# Shaping an antibody against a Burkholderiales copper-binding protein

Our target, a copper-binding protein from Burkholderiales: MPTAAAAAAATEPARNSLPWAEAEVRRVDAAAGKISLKHGDIKNLDMPPMTMVFQLRDKALLGNLKAGDRVRFTADKVNGSYTVVDIQPLP

Our starting antibody Fv: VH: EVQLVESGGGLVQPGGSLRLSCAASGFDEDYDDYHWVRQAPGKGLEWVAGIWPDFDRTYYADSVKGRFTISADTSKNTAYLQMNSLRAEDTAVYYCAREGPDPGQPFAYWGQGTLVTVSS VL: DIQMTQSPSSLSASVGDRVTITCRASQFVDSVFLAWYQQKPGKAPKLLIYGASNLQSGVPSRFSGSGSGTDFTLTISSLQPEDFATYYCQQFHSYPLTFGQGTKVEIK

Predicted starting complex, target first:
Amino acid sequence: MPTAAAAAAATEPARNSLPWAEAEVRRVDAAAGKISLKHGDIKNLDMPPMTMVFQLRDKALLGNLKAGDRVRFTADKVNGSYTVVDIQPLP
Amino acid sequence: EVQLVESGGGLVQPGGSLRLSCAASGFDEDYDDYHWVRQAPGKGLEWVAGIWPDFDRTYYADSVKGRFTISADTSKNTAYLQMNSLRAEDTAVYYCAREGPDPGQPFAYWGQGTLVTVSS
Amino acid sequence: DIQMTQSPSSLSASVGDRVTITCRASQFVDSVFLAWYQQKPGKAPKLLIYGASNLQSGVPSRFSGSGSGTDFTLTISSLQPEDFATYYCQQFHSYPLTFGQGTKVEIK
């Protein structure tokens, strides 16, 4: 399991860490680099709970995630798209 | 096959209380949310409250905050709206609504509504 | 809070007419959080369009949605008798969730 701070720093060295949100994975589209999440509040985006499709910043973030997994993730709006910056399974 | 059925509406005096129920059937376990949306006679739609049990989150419109409480019993697939200190302006048909099957679809499922009349 | 204002409040049009309904938000609404509903008398609302421009399953192709930012539009390209209804826009960008006041469409 990579450290979230190390991965975020390597990808976006000028940014501070984003707040974590919780979600359940609804669907994974590895080929398109997209993931559907039933998520709680995303504080930095003022985004309320809902089920949404996110782009993945890096397809490698998917690891072995599958539908039904509980996760924590960070997200931001990158080039107009809601994008998962980091994502990790919850125990 | 999916269905939302509201119940508990009726006639009540100002200052009174009512509890509405929304029974969900046919939905799989992926669905979590319940919302109440009301419509006063001859008027538009007003979102009233929402609950996301998996995230332990509730939300209220300012017009009802402090008077209404939304809750859910997930083992019974039922949400509730406890309405206290009712006022004439709370008179409306109350709909239960739920997000749709595809991401980004808000209220794709609706019940048929239950009428609440607040009158002396 | 985000206020949604529809225009016009009502209209009458003939079968075959192009009908345009506008929805203005009091502040920025990302188009992915904009929906349109149709409601016929005595019935619950029906989701028509989500994400500003995506048609819900089963909705005829004469309906379309567009817009971004604060200005959104619902268009019926050729009005049919079954389109007599009231139409609502809705934002779910932030709580409280809010609807426009509605636009009643009457067929001449």
């Amino acid at each position: 399991m990579p450290t979230a701070a190390a991965a975020a720093a390597a990808t976006e060295p000028a940014r501070n860490s984003l707040p974590w949100a919780e979600a359940e994975v609804r669907r994974v589209d590895a080929a398109a680099g997209k993931i559907s999440l039933k998520h709680g509040d995303i504080k930095n985006l003022d985004m309320p709970p809902m089920t949404m499709v996110f782009q993945l910043r890096d397809k490698a973030l998917l690891g072995n995630l599958k539908a039904g997994d509980r996760v924590r993730f960070t997200a931001d709006k990158v080039n107009g798209s809601y994008t998962v910056v980091d994502i990790q399974p919850l125990p | 096959e999916v269905q939302l059925v509201e119940s508990g509406g009726g006639l009540v005096q100002p200052g009174g209380s009512l509890r509405l129920s929304c029974a969900a059937s046919g939905f799989d376990e992926d669905y979590d949310d319940y919302h109440w949306v009301r419509q006063a006679p001859g008027k538009g739609l007003e979102w009233v409250a929402g609950i996301w049990p998996d995230f332990d989150r509730t939300y209220y419109a300012d017009s009802v905050k402090g008077r209404f409480t939304i809750s859910a019993d997930t083992s019974k697939n039922t949400a509730y709206l406890q309405m206290n200190s009712l006022r004439a302006e709370d008179t409306a048909v109350y709909y239960c609504a739920r997000e749709g099957p595809d991401p980004g679809q808000p209220f794709a499922y609706w019940g048929q509504g239950t009428l609440v009349t607040v009158s002396s | 809070d985000i206020q949604m204002t529809q225009s016009p409040s009502s209209l009458s049009a003939s079968v075959g007419d192009r009908v345009t309904i506008t929805c203005r938000a009091s502040q920025f609404v990302d188009s992915v959080f904009l929906a349109w509903y149709q409601q016929k008398p005595g019935k619950a609302p029906k989701l028509l369009i989500y994400g500003a421009s995506n048609l819900q399953s089963g909705v005829p192709s004469r309906f379309s949605g567009s817009g971004s930012g604060t200005d959104f539009t619902l268009t019926i390209s050729s009005l049919q008798p079954e389109d007599f209804a009231t139409y609502y826009c809705q934002q779910f960008h932030s709580y409280p969730l809010t609807f426009g006041q509605g636009t009643k469409v009457e067929i001449k």

The site spans strands and loops. A largely nonpolar stretch runs from Met47 to Val53, with charged residues such as Arg26, Lys38, Asp41 and Lys77, and the aromatic Tyr82, nearby.

Antibody residues carry VH or VL, the rest belong to the target, and numbering is sequential along each chain. Nothing here is measured: structures and binding effects are computational predictions. We compare each candidate with the parent sequence, the best design so far.

## VH aspartate 28 to threonine

We begin in CDR-H1, where VH Asp28 has no steady target contact. Threonine here is expected to enhance affinity and is carried forward. It makes no steady contact either. Elsewhere, VH Glu99 gains a salt bridge with Arg26 and VH Phe55 leaves Glu22, so any benefit is probably indirect.

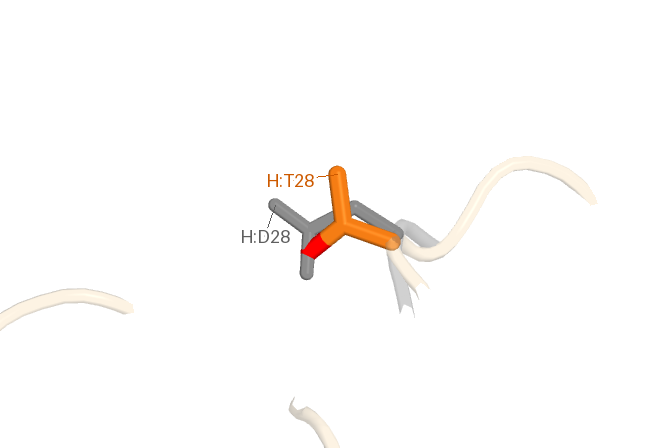
VH aspartate 28 to threonine, old side chain gray and new orange, with no target residue (otherwise blue) close enough to draw. Each close-up shows one of several predicted models, with close polar atoms joined by dashes; the text counts only contacts that most of the models share.

## VH phenylalanine 55 to tryptophan and VH glycine 104 to tyrosine

VH Phe55 rests against Lys38, His39, Gly40 and Pro49, while VH Gly104 shares a backbone hydrogen bond with Thr51. Enlarge both, and the candidate comes out behind in the prediction.

The tryptophan trades Lys38 for Glu22 and Ala23, and the tyrosine adds Met52 and Val53. However, VH Asp30 and VH Glu99 both lose Arg26, suggesting that the bulk disturbs neighboring contacts.

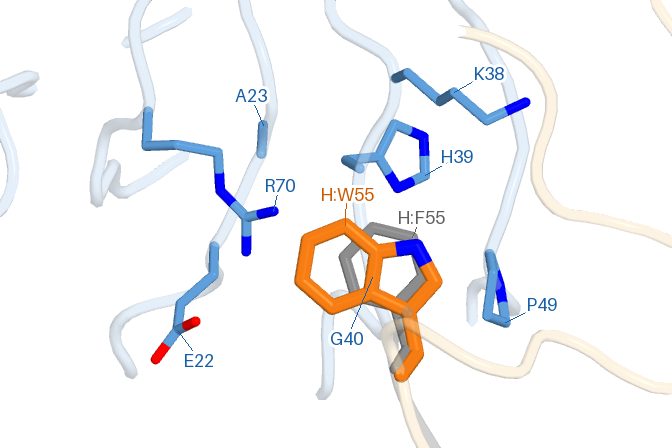
VH phenylalanine 55 to tryptophan, with Glu22, Ala23, Lys38, His39 and Pro49.

## VH tyrosine 59 to isoleucine and VH glutamate 99 to tyrosine

VH Tyr59 hydrogen-bonds to Asp41 and touches Pro49. VH Glu99 pairs with Arg26 and hydrogen-bonds to Thr51. Replacing both leaves predicted affinity about the same, so the parent sequence stays.

The isoleucine has no steady partner, while the new tyrosine lies against Met50. That packing may offset the lost polar bonds.

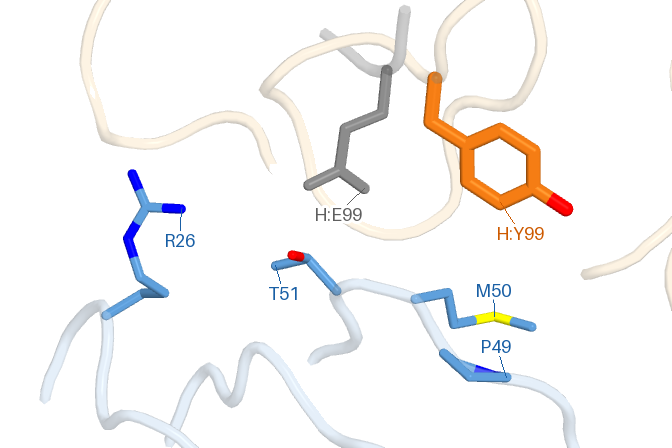
VH glutamate 99 to tyrosine, with Arg26, Pro49, Met50 and Thr51.

## VH aspartate 102 to glutamate and VL tyrosine 95 to isoleucine

VH Asp102 only grazes Arg27, and VL Tyr95, in CDR-L3, leans on Pro48. This candidate is predicted to bind better and becomes the parent sequence.

The glutamate makes no steady contact, and the isoleucine keeps Pro48. VH Trp52 gains a hydrogen bond to the Pro49 backbone, though VH Glu99 loses Arg26. A compact side chain may let the proline loop settle better, but neither mutation can take sole credit.

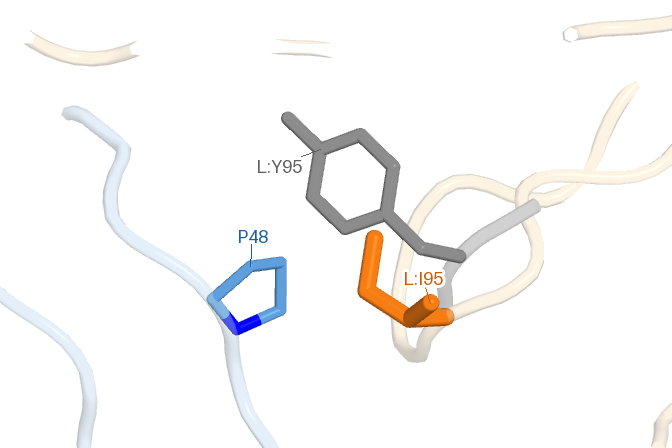
VL tyrosine 95 to isoleucine, beside Pro48.

## VL aspartate 30 to glycine

In CDR-L1, VL Asp30 forms a salt bridge with Lys77 and sits against Tyr82. Removing its side chain is expected to reduce affinity. Glycine holds neither partner, and new contacts from VL Phe28 to Lys77 and VL Ser94 to Asp46 apparently fail to compensate.

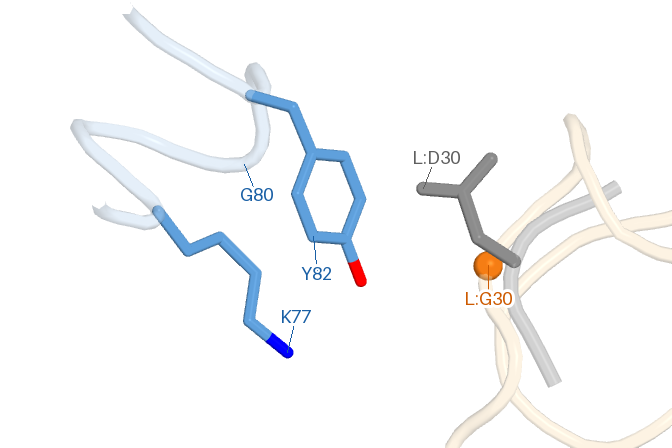
VL aspartate 30 to glycine, with Lys77, Gly80 and Tyr82.

## VH aspartate 32 to proline and VH phenylalanine 55 to leucine

Both original residues touch Lys38, and VH Phe55 also covers His39, Gly40 and Pro49. The prediction puts this candidate far behind.

The proline only brushes Lys38, the leucine reaches just Glu22, and VH Asp54 loses its Lys38 salt bridge. Proline may distort CDR-H1, or leucine may be a poor substitute for a flat ring; we cannot separate the two.

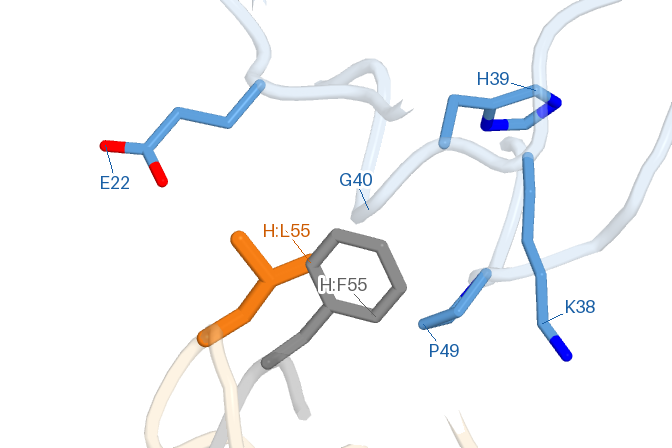
VH phenylalanine 55 to leucine, with Glu22, Lys38, His39, Gly40 and Pro49.

## VH arginine 57 to threonine and VL histidine 93 to arginine

VH Arg57 forms a salt bridge with Asp41 and touches Pro49, while VL His93 hydrogen-bonds to the Leu45 backbone. Together, these mutations are expected to enhance affinity, and we keep both.

The threonine retains only Pro49. The new arginine hydrogen-bonds to Tyr82 and the backbones of Leu45 and Asp46, and lies along Met47. VL Asp30 also gains a hydrogen bond to Tyr82. Arginine's reach and multiple donors plausibly suit these backbone carbonyls, although the threonine may contribute too.

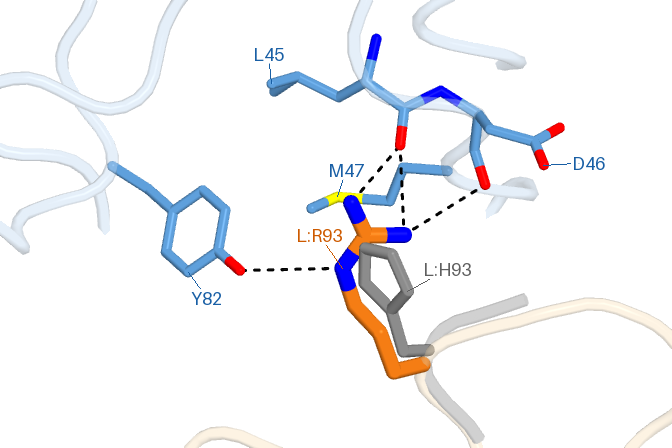
VL histidine 93 to arginine, with Leu45, Asp46, Met47 and Tyr82.

## VH threonine 57 to serine

VH Thr57 now rests on Pro49. Trimming its methyl group makes little difference to predicted binding, so threonine stays. Serine keeps Pro49 and adds a hydrogen bond to Asp41, which perhaps merely replaces a bond to water.

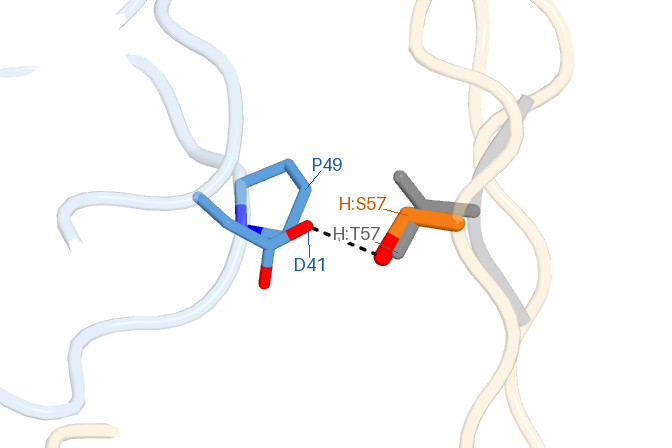
VH threonine 57 to serine, with Asp41 and Pro49.

## VH tyrosine 59 to lysine

VH Tyr59 meets Asp41 through both packing and a hydrogen bond. With lysine there, the candidate comes out about level in the prediction and is not adopted. Lysine forms a salt bridge with Asp41, apparently an even exchange.

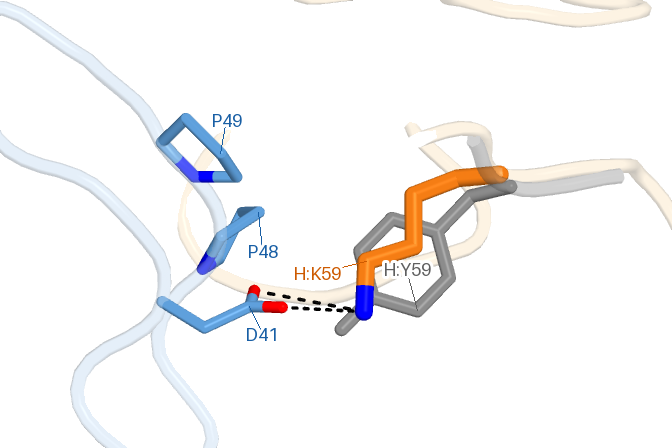
VH tyrosine 59 to lysine, with Asp41, Pro48 and Pro49.

## VL isoleucine 95 to tryptophan

VL Ile95 sits against Pro48. What does a large aromatic do here? The candidate is predicted to bind worse.

Tryptophan still touches Pro48, but VH Trp52 loses its hydrogen bond to the Pro49 backbone. That bond is also absent with VL Tyr95, suggesting that bulky rings interfere with the seating of this loop.

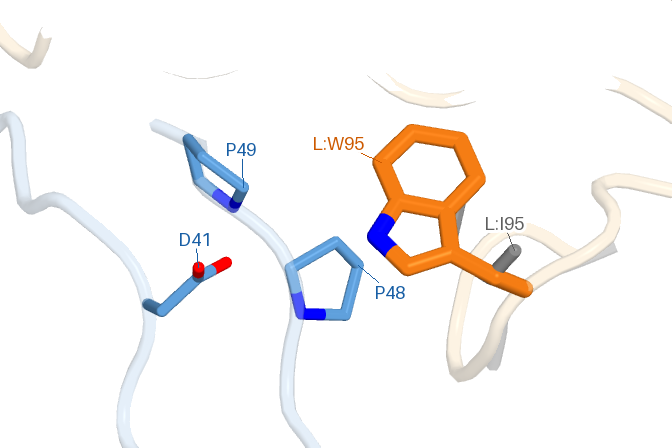
VL isoleucine 95 to tryptophan, with Asp41, Pro48 and Pro49.

## VH aspartate 32 to tryptophan and VL arginine 93 to alanine

VH Asp32 now only skims Lys38, whereas VL Arg93 engages Leu45, Asp46, Met47 and Tyr82. This pair of mutations is expected to reduce affinity sharply.

The tryptophan also just skims Lys38. Alanine makes none of arginine's hydrogen bonds, and VL Asp30 loses its own bond to Tyr82. That lost network is the likely cause, though the VH mutation may share responsibility.

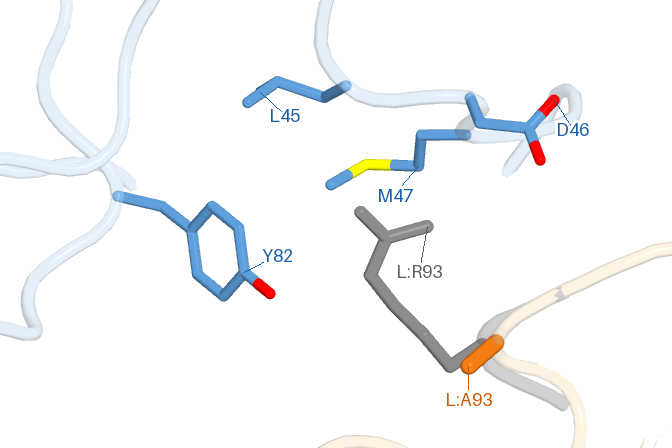
VL arginine 93 to alanine, with Leu45, Asp46, Met47 and Tyr82.

## VL phenylalanine 28 to glutamate and VL arginine 93 to tryptophan

VL Phe28 makes glancing contact with Lys77, and VL Arg93 links the Leu45 to Met47 stretch with Tyr82. With both replaced, the candidate falls behind in the prediction.

The glutamate finds no steady partner, and tryptophan keeps only the Leu45 bond. VL Phe92 also loses Met50. Size alone seems unable to replace arginine's donors, though neither mutation is tested separately.

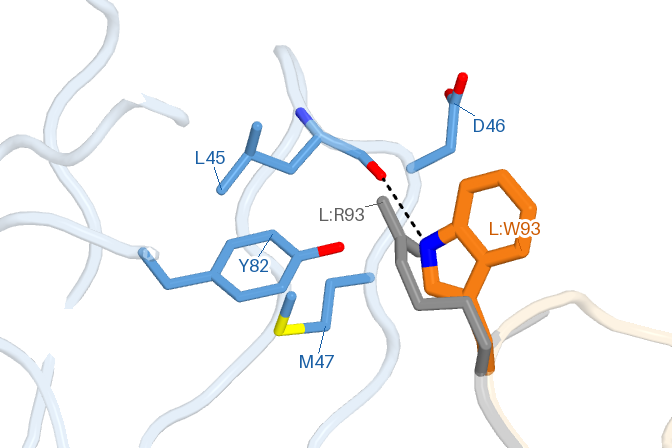
VL arginine 93 to tryptophan, with Leu45, Asp46, Met47 and Tyr82.

## VL aspartate 30 to tyrosine and VL phenylalanine 33 to methionine

VL Asp30 holds Lys77 and Tyr82, while VL Phe33 nestles among Met47, Met50, Met52 and Tyr82. This candidate is predicted to bind far worse.

The tyrosine touches both old partners and hydrogen-bonds to Lys77, but the salt bridge and Tyr82 hydrogen bond are gone. Methionine keeps all the ring's neighbors. Losing the charge probably hurts, as with glycine earlier, and flexible methionine may fill the patch less well.

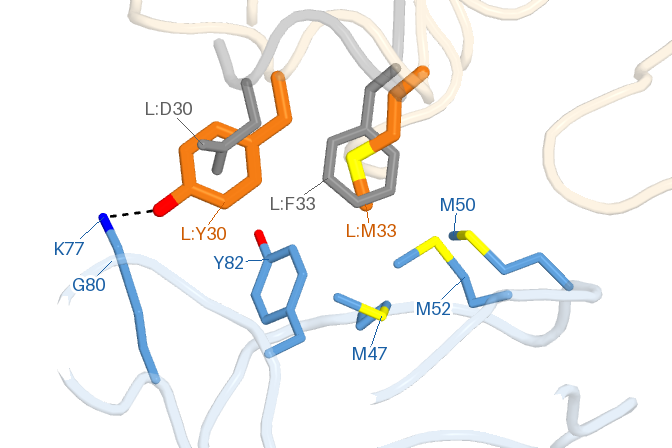
VL aspartate 30 to tyrosine and VL phenylalanine 33 to methionine, with Met47, Met50, Met52, Lys77 and Tyr82.

## VH aspartate 30 to glutamine

On the other chain, VH Asp30 hydrogen-bonds to Lys38 through its own backbone. Predicted affinity is essentially unchanged with glutamine, so aspartate stays. The backbone bond survives, and glutamine adds packing and a hydrogen bond with Arg26, which apparently bring little net benefit.

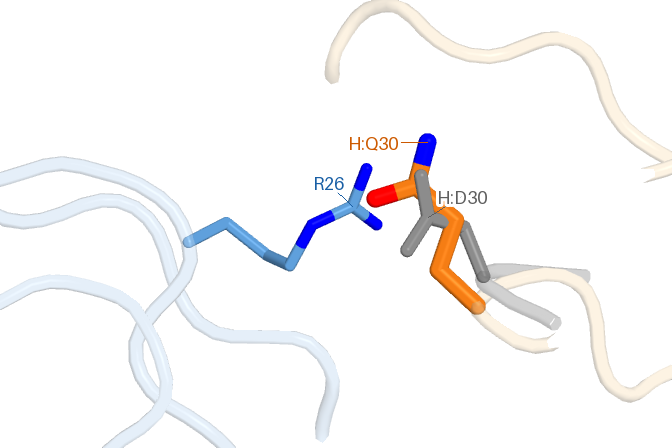
VH aspartate 30 to glutamine, beside Arg26.

## VH threonine 57 to arginine and VL isoleucine 95 to leucine

VH Thr57 touches Pro49, and VL Ile95 touches Pro48. Changing both is expected to reduce affinity.

Arginine regains the Asp41 salt bridge but leaves Pro49, and VH Tyr59 no longer rests against Asp41. Leucine keeps Pro48. The long arginine may crowd its neighbor, or leucine's different branching may fit less well.

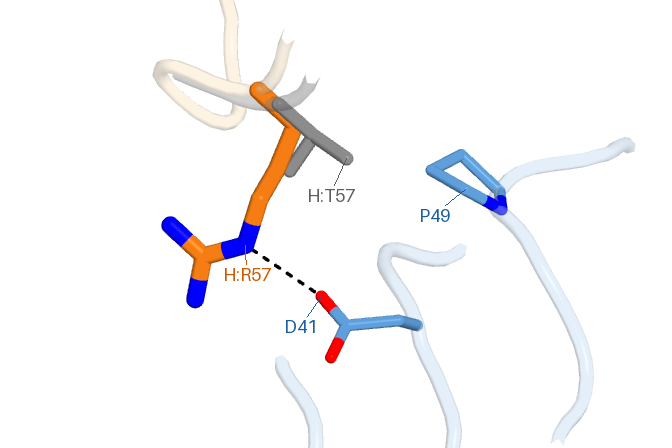
VH threonine 57 to arginine, with Asp41 and Pro49.

## What this target wants

The best design overall is: VH: EVQLVESGGGLVQPGGSLRLSCAASGFTEDYDDYHWVRQAPGKGLEWVAGIWPDFDTTYYADSVKGRFTISADTSKNTAYLQMNSLRAEDTAVYYCAREGPEPGQPFAYWGQGTLVTVSS VL: DIQMTQSPSSLSASVGDRVTITCRASQFVDSVFLAWYQQKPGKAPKLLIYGASNLQSGVPSRFSGSGSGTDFTLTISSLQPEDFATYYCQQFRSIPLTFGQGTKVEIK

It carries VH aspartate 28 to threonine, VH arginine 57 to threonine, VH aspartate 102 to glutamate, VL histidine 93 to arginine and VL tyrosine 95 to isoleucine. It is predicted to bind far better than the start, with a confidently modelled interface.

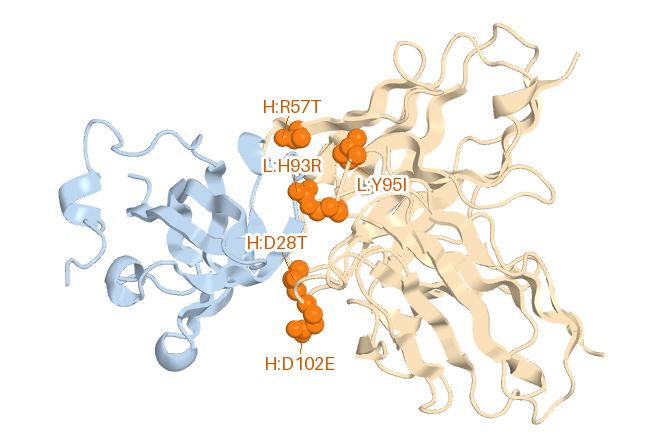
The final complex, target pale blue and antibody pale orange, with mutated side chains as orange spheres.

In VL, the predictions favor an acidic side chain at 30 facing Lys77, a long hydrogen-bond donor such as arginine at 93, and compact isoleucine at 95 against Pro48. VL Phe33 and VL Phe92 cover the methionine patch.

In VH, they favor keeping VH Phe55 across Lys38 to Gly40, VH Asp54 paired with Lys38, and VH Trp52 bonded to the Pro49 backbone, with VH Pro103 and VH Gly104 along the Thr51 strand. Support for these comes from contacts and paired mutations only. Threonine or serine suits VH 57, and tyrosine or lysine suits VH 59.

The predictions argue against removing the VL 30 charge or putting a bulky ring at VL 95. Less directly, they discourage replacing VL Arg93, VH Asp32 or VH Phe55. Finally, they favor preserving connected networks over simply adding contacts, since an extra hydrogen bond or salt bridge often brings no predicted gain.